Substitutions in a nanobody against a blue light sensor protein

The target, a blue light sensor protein from the Stenotrophomonas maltophilia group (possibly one domain of it): MPLHVLVYCSQAIPGLTFDQIDDLAKDAAAHNAIAGVTGVLLTDGKRSLQYLEGPEEGLALAYSRIINATSHLGVIELGRSEGGPRRFPYWSMRW

The starting nanobody: EVQLVESGGGVVQPGGSLRLSCVASRIFDDSYSMAWYRQTPGNQRDWLATIVKGDRTMYADSVKGRFTVSRDNAKNTVYLQMNSLRPEDTALYYCRDLIDDYWGQGTLVTVSS

A model of the two together, with the target as the first chain:
């Protein structure tokens, strides 16, 4: 199956604690693993940039969760592409 | 419980068009995510298209440019407009509520001469 890419940025809601962010990251990693989605979420606790790669259905499922999530606002899609190599072995969050 | 009812399937010639409807018993609100899938005998369901709040959409490569997903919140309905149909599009078509993970029972589309 061809690999697809999705990149977006967003802003975290005020008041998220480290433990809450860690729990959100663990939940995202679990869903992404099942969906075959890998990539990285870069965050400074206020802003986030996420690069996702995977099969097209997996990305659509991740997109649904991203757009409906209440932990962030102002989701701006930066780009989509198809046909690239897998760049990450798994999904992770990095500061 | 959420119930989803698909309709609009039928027999159409290659090159033709059909519009499928998926009526939900749940009122669409600020948070919705609906998808269309199709299935041929002996195969897994294939994802086709997703529509989420803000009318943001994603499409499978196999249907991009030919199929369009849309919604009408006043009718609690999601549509799949299918153009330039080919025999390979013959399948049972399902809608799926991604928020509550419910499926409809399907509507049959047959594309043949």

The site is mainly a helical face of the target, where Leu59, Ala60, Leu61, Tyr63 and Ile67 lie among the acidic Glu56 and Glu57 and the polar Ser64 and Asn68. The target's His4, Arg80 and Glu82 border it from strands, and Val75 from a loop. The nanobody meets this surface with all three CDR loops and part of its framework. Numbering is sequential along each chain and follows no antibody scheme.

All structures and binding effects here are model predictions, and experiments might show otherwise. Each mutant is made from and compared with the working design, the best so far.

Mutant 1. Problem: Binder Tyr32, in CDR1, only grazes target Asn68. What does Tyr32→His do? Solution: The mutant comes out far behind in the prediction, with no reliable binding pose. So faint a contact does not explain this. The smaller, more polar ring may support the shape of the loop less well.

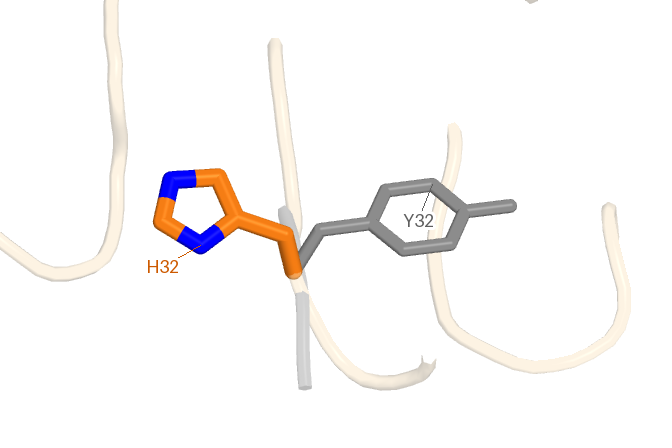
Tyr32→His laid onto the earlier pose, with no target residue near enough to draw; close-ups show old side chains gray, new ones orange and target residues blue. Only one of the repeated predictions is pictured each time, with dashes for its possible hydrogen bonds; a bond that most other predictions lack is treated as absent in the text.

Mutant 2. Problem: In CDR2, binder Thr50 brushes target Ala60, and binder Val52 rests against target Ser64 and Ile67. How do Thr50→Trp and Val52→Met fare together? Solution: The pair ranks much lower, and no trustworthy complex forms. Both side chains grow and may crowd the target helix, though their effects cannot be separated.

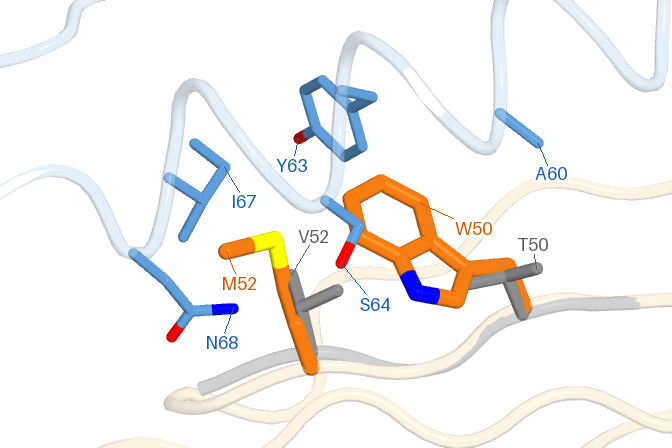
Thr50→Trp and Val52→Met laid onto the earlier pose, with target Ala60, Tyr63, Ser64, Ile67 and Asn68.

Mutant 3. Problem: Binder Lys53, in CDR2, lies against target Ile67 and hydrogen-bonds to its backbone. What follows from Lys53→Ile? Solution: The prediction puts it far behind and leaves its placement uncertain. Isoleucine offers a nonpolar surface but lacks lysine's reach and hydrogen-bonding tip, which probably both matter here.

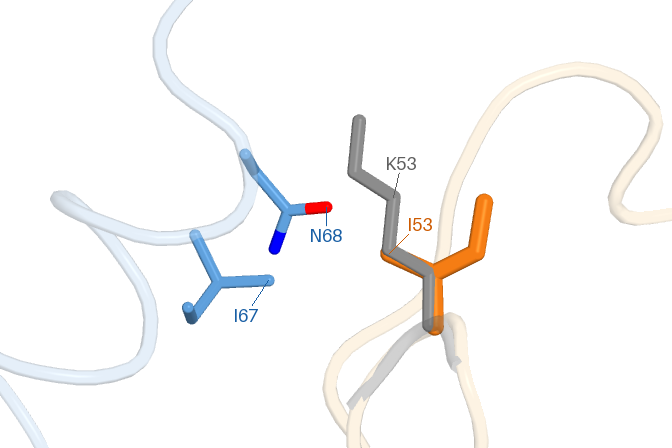
Lys53→Ile laid onto the earlier pose, with target Ile67 and Asn68.

Mutant 4. Problem: Binder Ser33, in CDR1, hydrogen-bonds to target Ser64. What is the effect of Ser33→Ala? Solution: It ranks far lower, without a dependable pose. Only a hydroxyl is removed, which suggests that the bond between the two serines helps locate the nanobody on the helix.

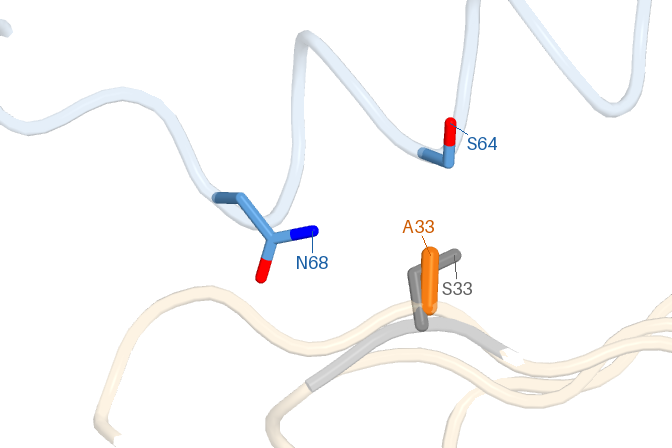
Ser33→Ala, with target Ser64 and Asn68.

Mutant 5. Problem: The backbone of binder Thr57, in CDR2, hydrogen-bonds to target Arg80. How does Thr57→Asp compare? Solution: It comes out behind in the prediction. Despite their opposite charges, the aspartate hardly meets target Arg80, and the backbone bond disappears. Binder Ser33 gains a hydrogen bond to target Asn68, while binder Ser31 now bonds to that residue through its backbone. Aspartate suits extended backbone poorly and may unsettle this stretch.

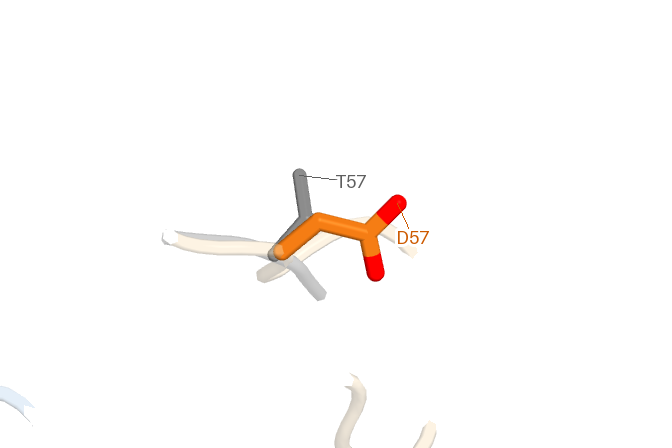
Thr57→Asp, with no target residue near enough to draw.

Mutant 6. Problem: Binder Tyr32 has only its faint contact with target Asn68. What happens with Tyr32→Phe? Solution: The mutant ranks higher and becomes the working design. The backbone of Phe32 hydrogen-bonds to target Asn68, while binder Ser31 loses its bond there. Since the new bond comes from the backbone, the benefit is probably indirect: a fully nonpolar ring may seat the loop better than tyrosine or histidine does.

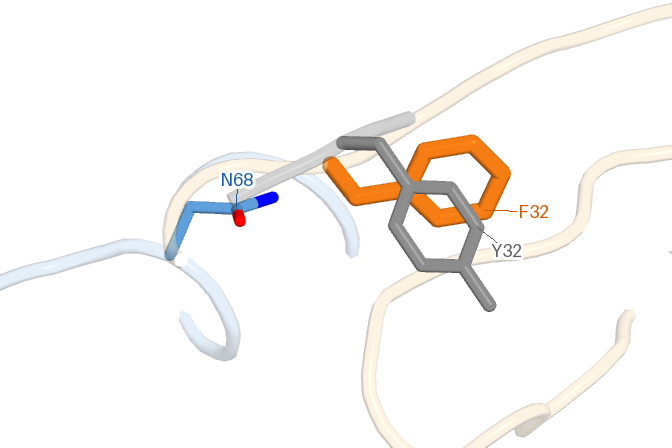
Tyr32→Phe, with target Asn68.

Mutant 7. Problem: In the working design, binder Met58 of CDR2 nestles against target Leu59, Ala60, Tyr63 and Arg80. Where does Met58→Leu land? Solution: It lands far behind in the prediction, with no convincing pose. Both residues are hydrophobic, so shape is the likely issue. Slender, flexible methionine can fit among neighbors that a shorter, branched leucine may bump or miss.

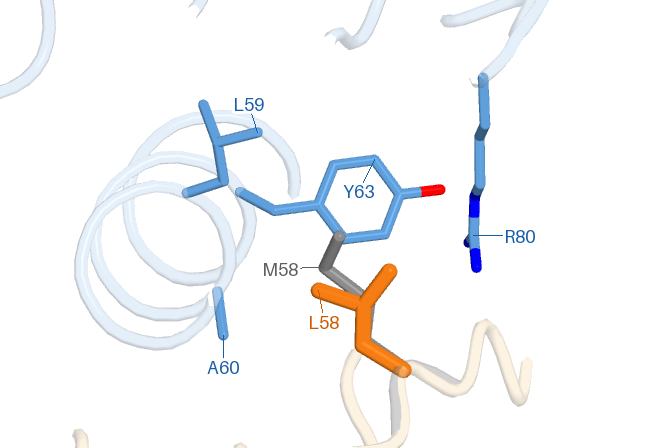
Met58→Leu laid onto the earlier pose, with target Leu59, Ala60, Tyr63 and Arg80.

Mutant 8. Problem: Binder Arg96, in CDR3, lightly touches target Glu57 and Leu61. What comes of Arg96→Val? Solution: The mutant ranks much lower and cannot be placed with confidence. The light contacts say little about why. Arginine's positive charge may complement the acidic end of the helix, or its side chain may brace CDR3.

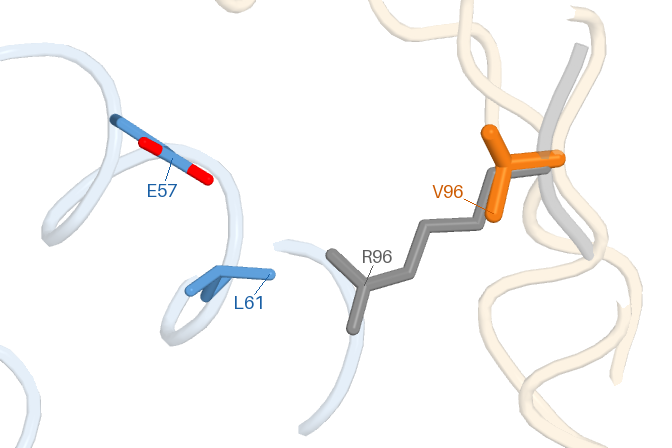
Arg96→Val laid onto the earlier pose, with target Glu57 and Leu61.

Mutant 9. Problem: Binder Arg96 again sits at the fringe of target Glu57 and Leu61. What about Arg96→Gly? Solution: This too falls far behind in the prediction. The nanobody takes a different pose, with Gly96 just reaching target Thr70. Glycine cannot clash, so the two substitutions together point to the loss of something arginine supplies.

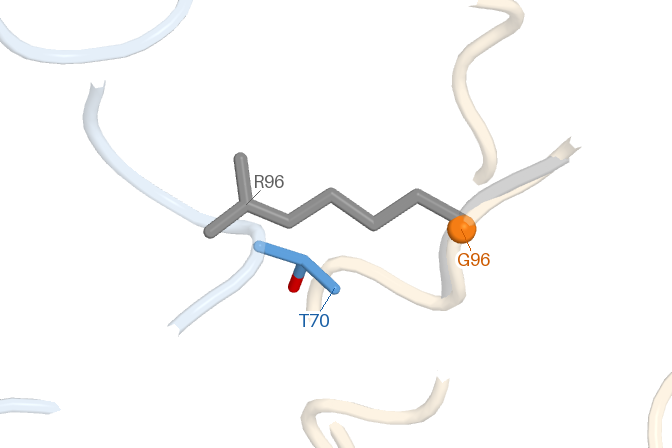
Arg96→Gly, with the earlier binder laid onto the new pose and target Thr70 drawn.

Mutant 10. Problem: Binder Ser31, in CDR1, now only skims target Asn68. Binder Arg56, in CDR2, lies along target Tyr63 and Ile67 and hydrogen-bonds to the backbone of target Val75. How do Ser31→Asn and Arg56→Tyr perform? Solution: Together they rank far lower, and no reliable pose emerges. Arg56 has more to lose, as a rigid ring is unlikely to copy both its packing and its bond, but either substitution could contribute.

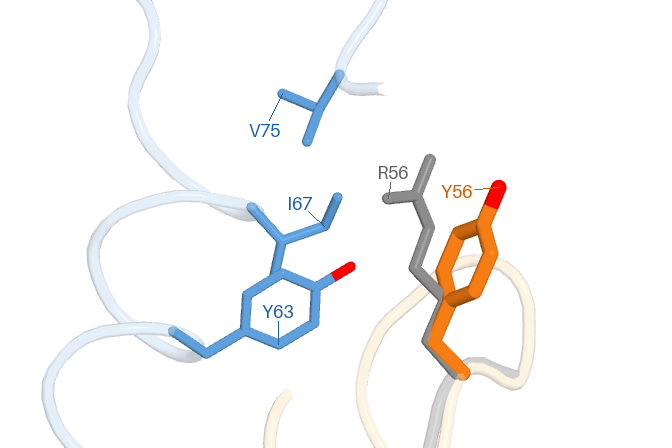
Arg56→Tyr, with target Tyr63, Ile67 and Val75.

Mutant 11. Problem: Binder Phe32 bonds through its backbone to target Asn68, and binder Lys53 both contacts and hydrogen-bonds to target Ile67. What results from Phe32→Leu with Lys53→Asn? Solution: The prediction leaves this mutant far behind, its pose unresolved. Leucine gives up the aromatic ring, and asparagine may be too short to stand in for lysine. The share due to each is unknown.

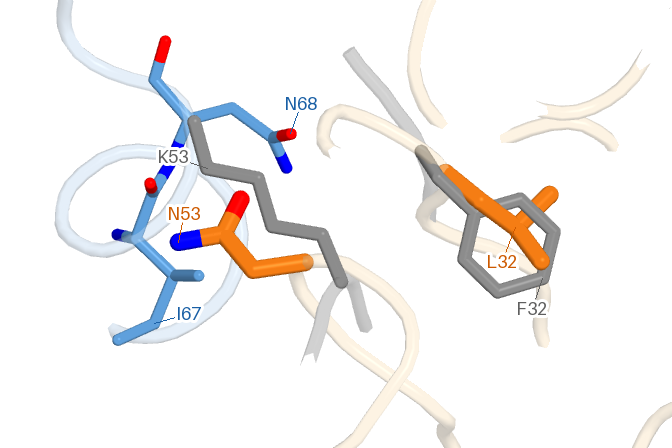
Phe32→Leu and Lys53→Asn laid onto the earlier pose, with target Ile67 and Asn68.

Mutant 12. Problem: Binder Lys53 meets target Ile67 through packing and a hydrogen bond. How does Lys53→Gly turn out? Solution: It ranks much lower, with no credible placement. Removing the side chain takes away its contacts and may loosen the loop. This also suggests that isoleucine's branching is not the whole explanation for mutant 3.

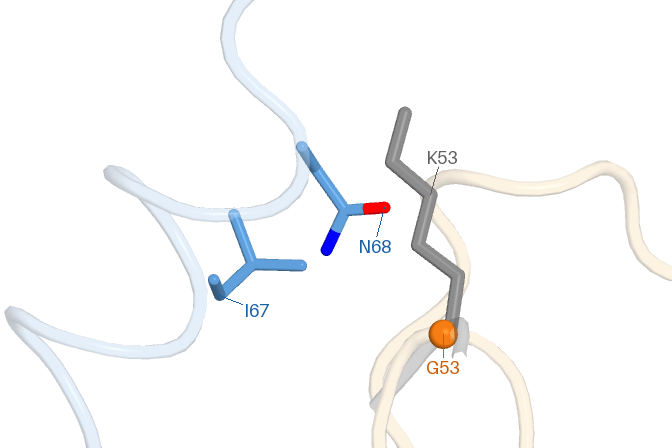
Lys53→Gly laid onto the earlier pose, with target Ile67 and Asn68.

Mutant 13. Problem: Binder Lys53 reaches the backbone of target Ile67, near the end of the helix. What does Lys53→Asp bring? Solution: Again the mutant comes out far behind in the prediction, lacking a dependable pose. The exposed carbonyls at a helix's C-terminal end generally favor positive charge. Every replacement tried here loses both that charge and lysine's length, so either could be the cause.

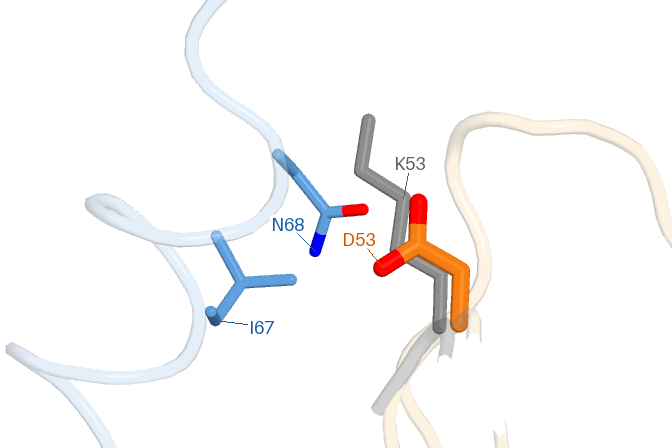
Lys53→Asp, with target Ile67 and Asn68.

Mutant 14. Problem: Binder Ser31 brushes target Asn68, while binder Arg56 engages target Tyr63, Ile67 and Val75. How does Ser31→Ala fare alongside Arg56→Tyr? Solution: The combination ranks far lower and yields no trustworthy complex. Arg56→Tyr is shared with mutant 10, making it the likelier cause, although it is never tested alone and both mutants also lose Ser31.

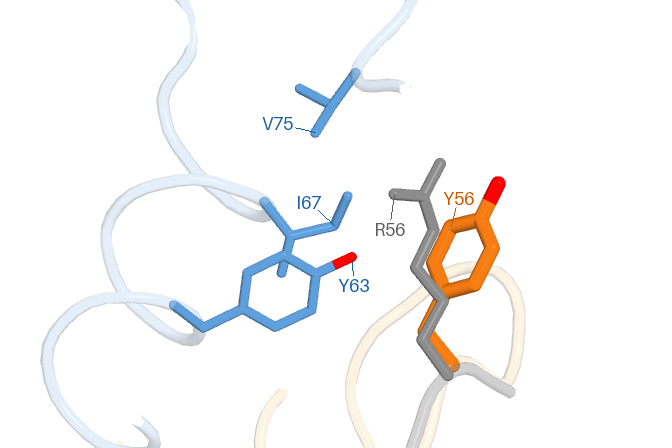
Arg56→Tyr, with target Tyr63, Ile67 and Val75.

Mutant 15. Problem: Binder Val52 sits against target Ser64 and Ile67, and the backbone of binder Thr57 bonds to target Arg80. What is the effect of Val52→Ile with Thr57→Tyr? Solution: The pair comes out ahead in the prediction, and both substitutions join Phe32 in the working design. Ile52 keeps valine's contacts and adds target Tyr63, and Tyr57 preserves the backbone bond. Binder Lys53 gains packing against target Asn68, while binder Met58 loses its packing against target Arg80. Isoleucine's extra carbon plausibly fills a small gap, and tyrosine suits extended backbone, but neither can be credited alone.

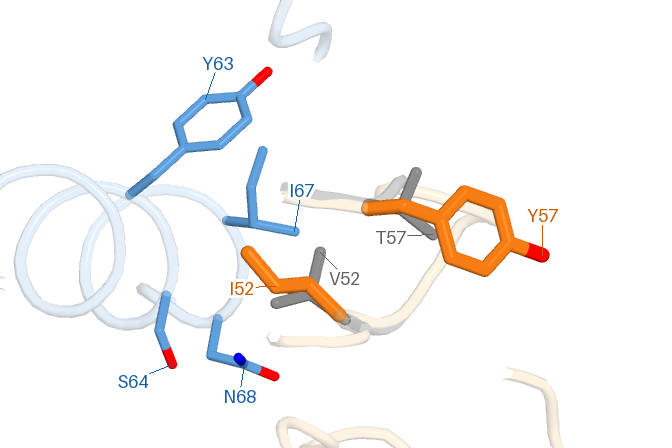
Val52→Ile and Thr57→Tyr, with target Tyr63, Ser64, Ile67 and Asn68.

Mutant 16. Problem: Binder Ile52 now fits against target Tyr63, Ser64 and Ile67. What happens with Ile52→Asp? Solution: The mutant ranks much lower, and its pose is uncertain. A carboxylate in this largely nonpolar spot would probably have to shed water without finding a compensating charge.

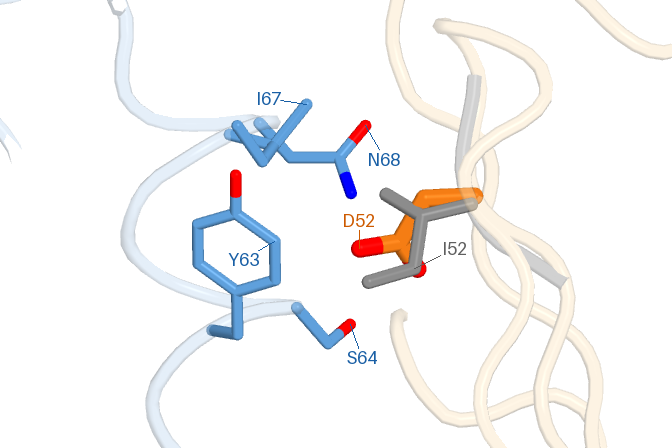
Ile52→Asp laid onto the earlier pose, with target Tyr63, Ser64, Ile67 and Asn68.

Mutant 17. Problem: Binder Asp30, in CDR1, makes glancing contact with target Asn68. Where does Asp30→Gly leave the design? Solution: It comes out about level in the prediction and is not carried forward. Gly30 has no lasting contact with the target, so the aspartate appears to add little at this edge.

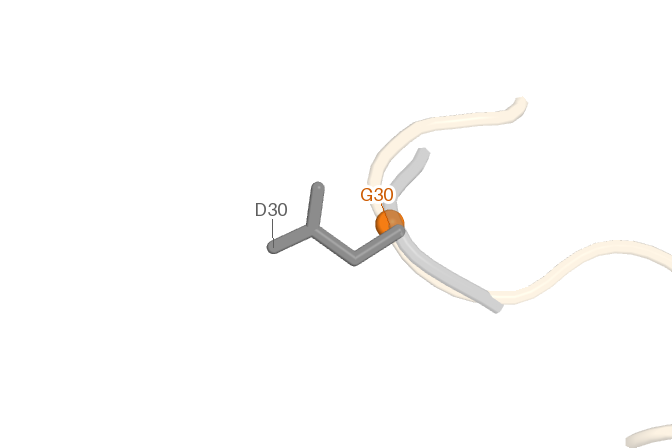
Asp30→Gly, with no target residue near enough to draw.

Mutant 18. Problem: Binder Ile52 contacts target Tyr63, Ser64 and Ile67, whereas binder Gly54, also in CDR2, has no steady partner. How do Ile52→Val and Gly54→Tyr compare? Solution: This mutant ranks far lower. Val52 lets go of target Tyr63, and Tyr54 only grazes target Ile67. Packing is lost for little return, and the loop may need glycine's flexibility to turn, but the two effects are not separated.

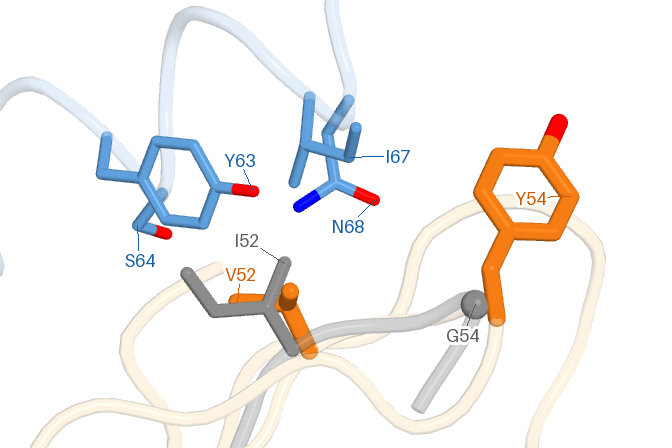
Ile52→Val and Gly54→Tyr, with target Tyr63, Ser64, Ile67 and Asn68.

Mutant 19. Problem: Binder Ile52 covers target Tyr63, Ser64 and Ile67, and binder Ile99, in CDR3, leans on target Asn68. What follows from Ile52→Val with Ile99→Thr? Solution: The prediction places the pair far behind. Val52 again misses target Tyr63, and Thr99 makes no steady contact. Binder Lys53 stops packing against target Asn68, although binder Ser31 gains a backbone bond to it and binder Met58 regains target Arg80. Thinner packing along the helix is a plausible cause, with neither substitution isolated.

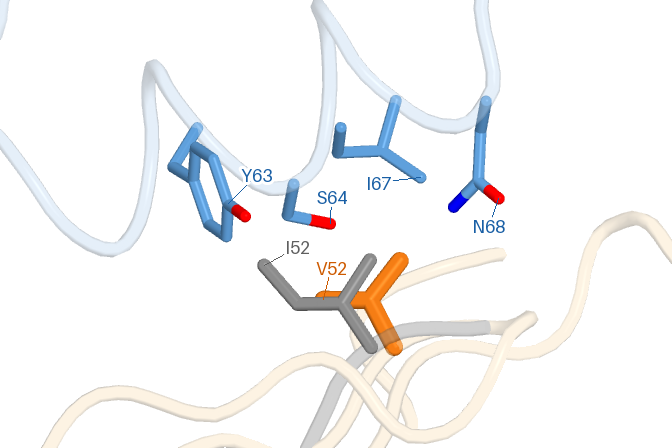
Ile52→Val, with target Tyr63, Ser64, Ile67 and Asn68.

The best design overall is mutant 15, which carries Tyr32→Phe, Val52→Ile and Thr57→Tyr. It ranks higher than the starting nanobody, and its predicted interface is moderately confident.

Its sequence: EVQLVESGGGVVQPGGSLRLSCVASRIFDDSFSMAWYRQTPGNQRDWLATIIKGDRYMYADSVKGRFTVSRDNAKNTVYLQMNSLRPEDTALYYCRDLIDDYWGQGTLVTVSS

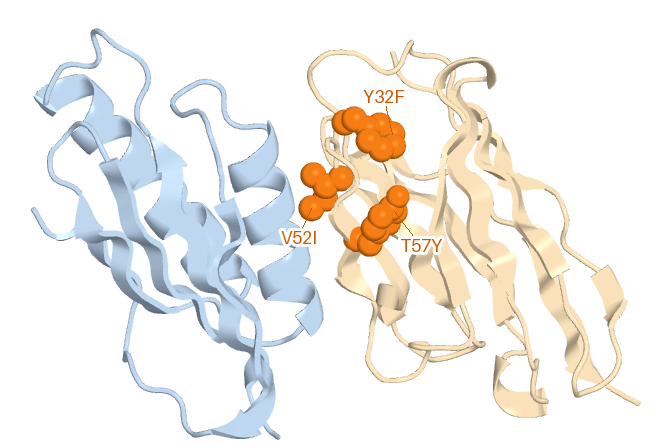
The whole final complex, with the target pale blue, the binder pale orange and side chains that differ from the start as orange spheres.

The predictions favor a binder whose CDR2 fits closely over target Tyr63 and Ile67. That means a branched nonpolar residue at binder position 52, with isoleucine in the best design, and flexible methionine at 58, reaching target Leu59, Ala60 and Tyr63. Long, positive side chains are favored at 53 and apparently at 56: in the final model, binder Lys53 packs against target Ile67 and Asn68, and binder Arg56 bonds to the backbone of target Val75. Position 57 should keep its backbone bond to target Arg80, as threonine and tyrosine do.

In CDR1, the predictions favor phenylalanine at 32 and a small hydroxyl at 33 for target Ser64. In CDR3, they favor keeping Arg96, while Leu98 and Ile99 cover target Leu61 and Asn68. Framework Tyr37 and Trp47 meet the acidic end of the target helix, and framework Asp61 bonds to target His4 and Glu56 despite nearby like charges, but these three are untested.

What the predictions disfavor in the binder is aspartate at 52, 53 or 57, histidine at 32, leucine at 58, and the loss of Ser33, Lys53 or Arg96. Bulky rings at 50, 54 and 56 also look risky, though that evidence comes only from paired substitutions.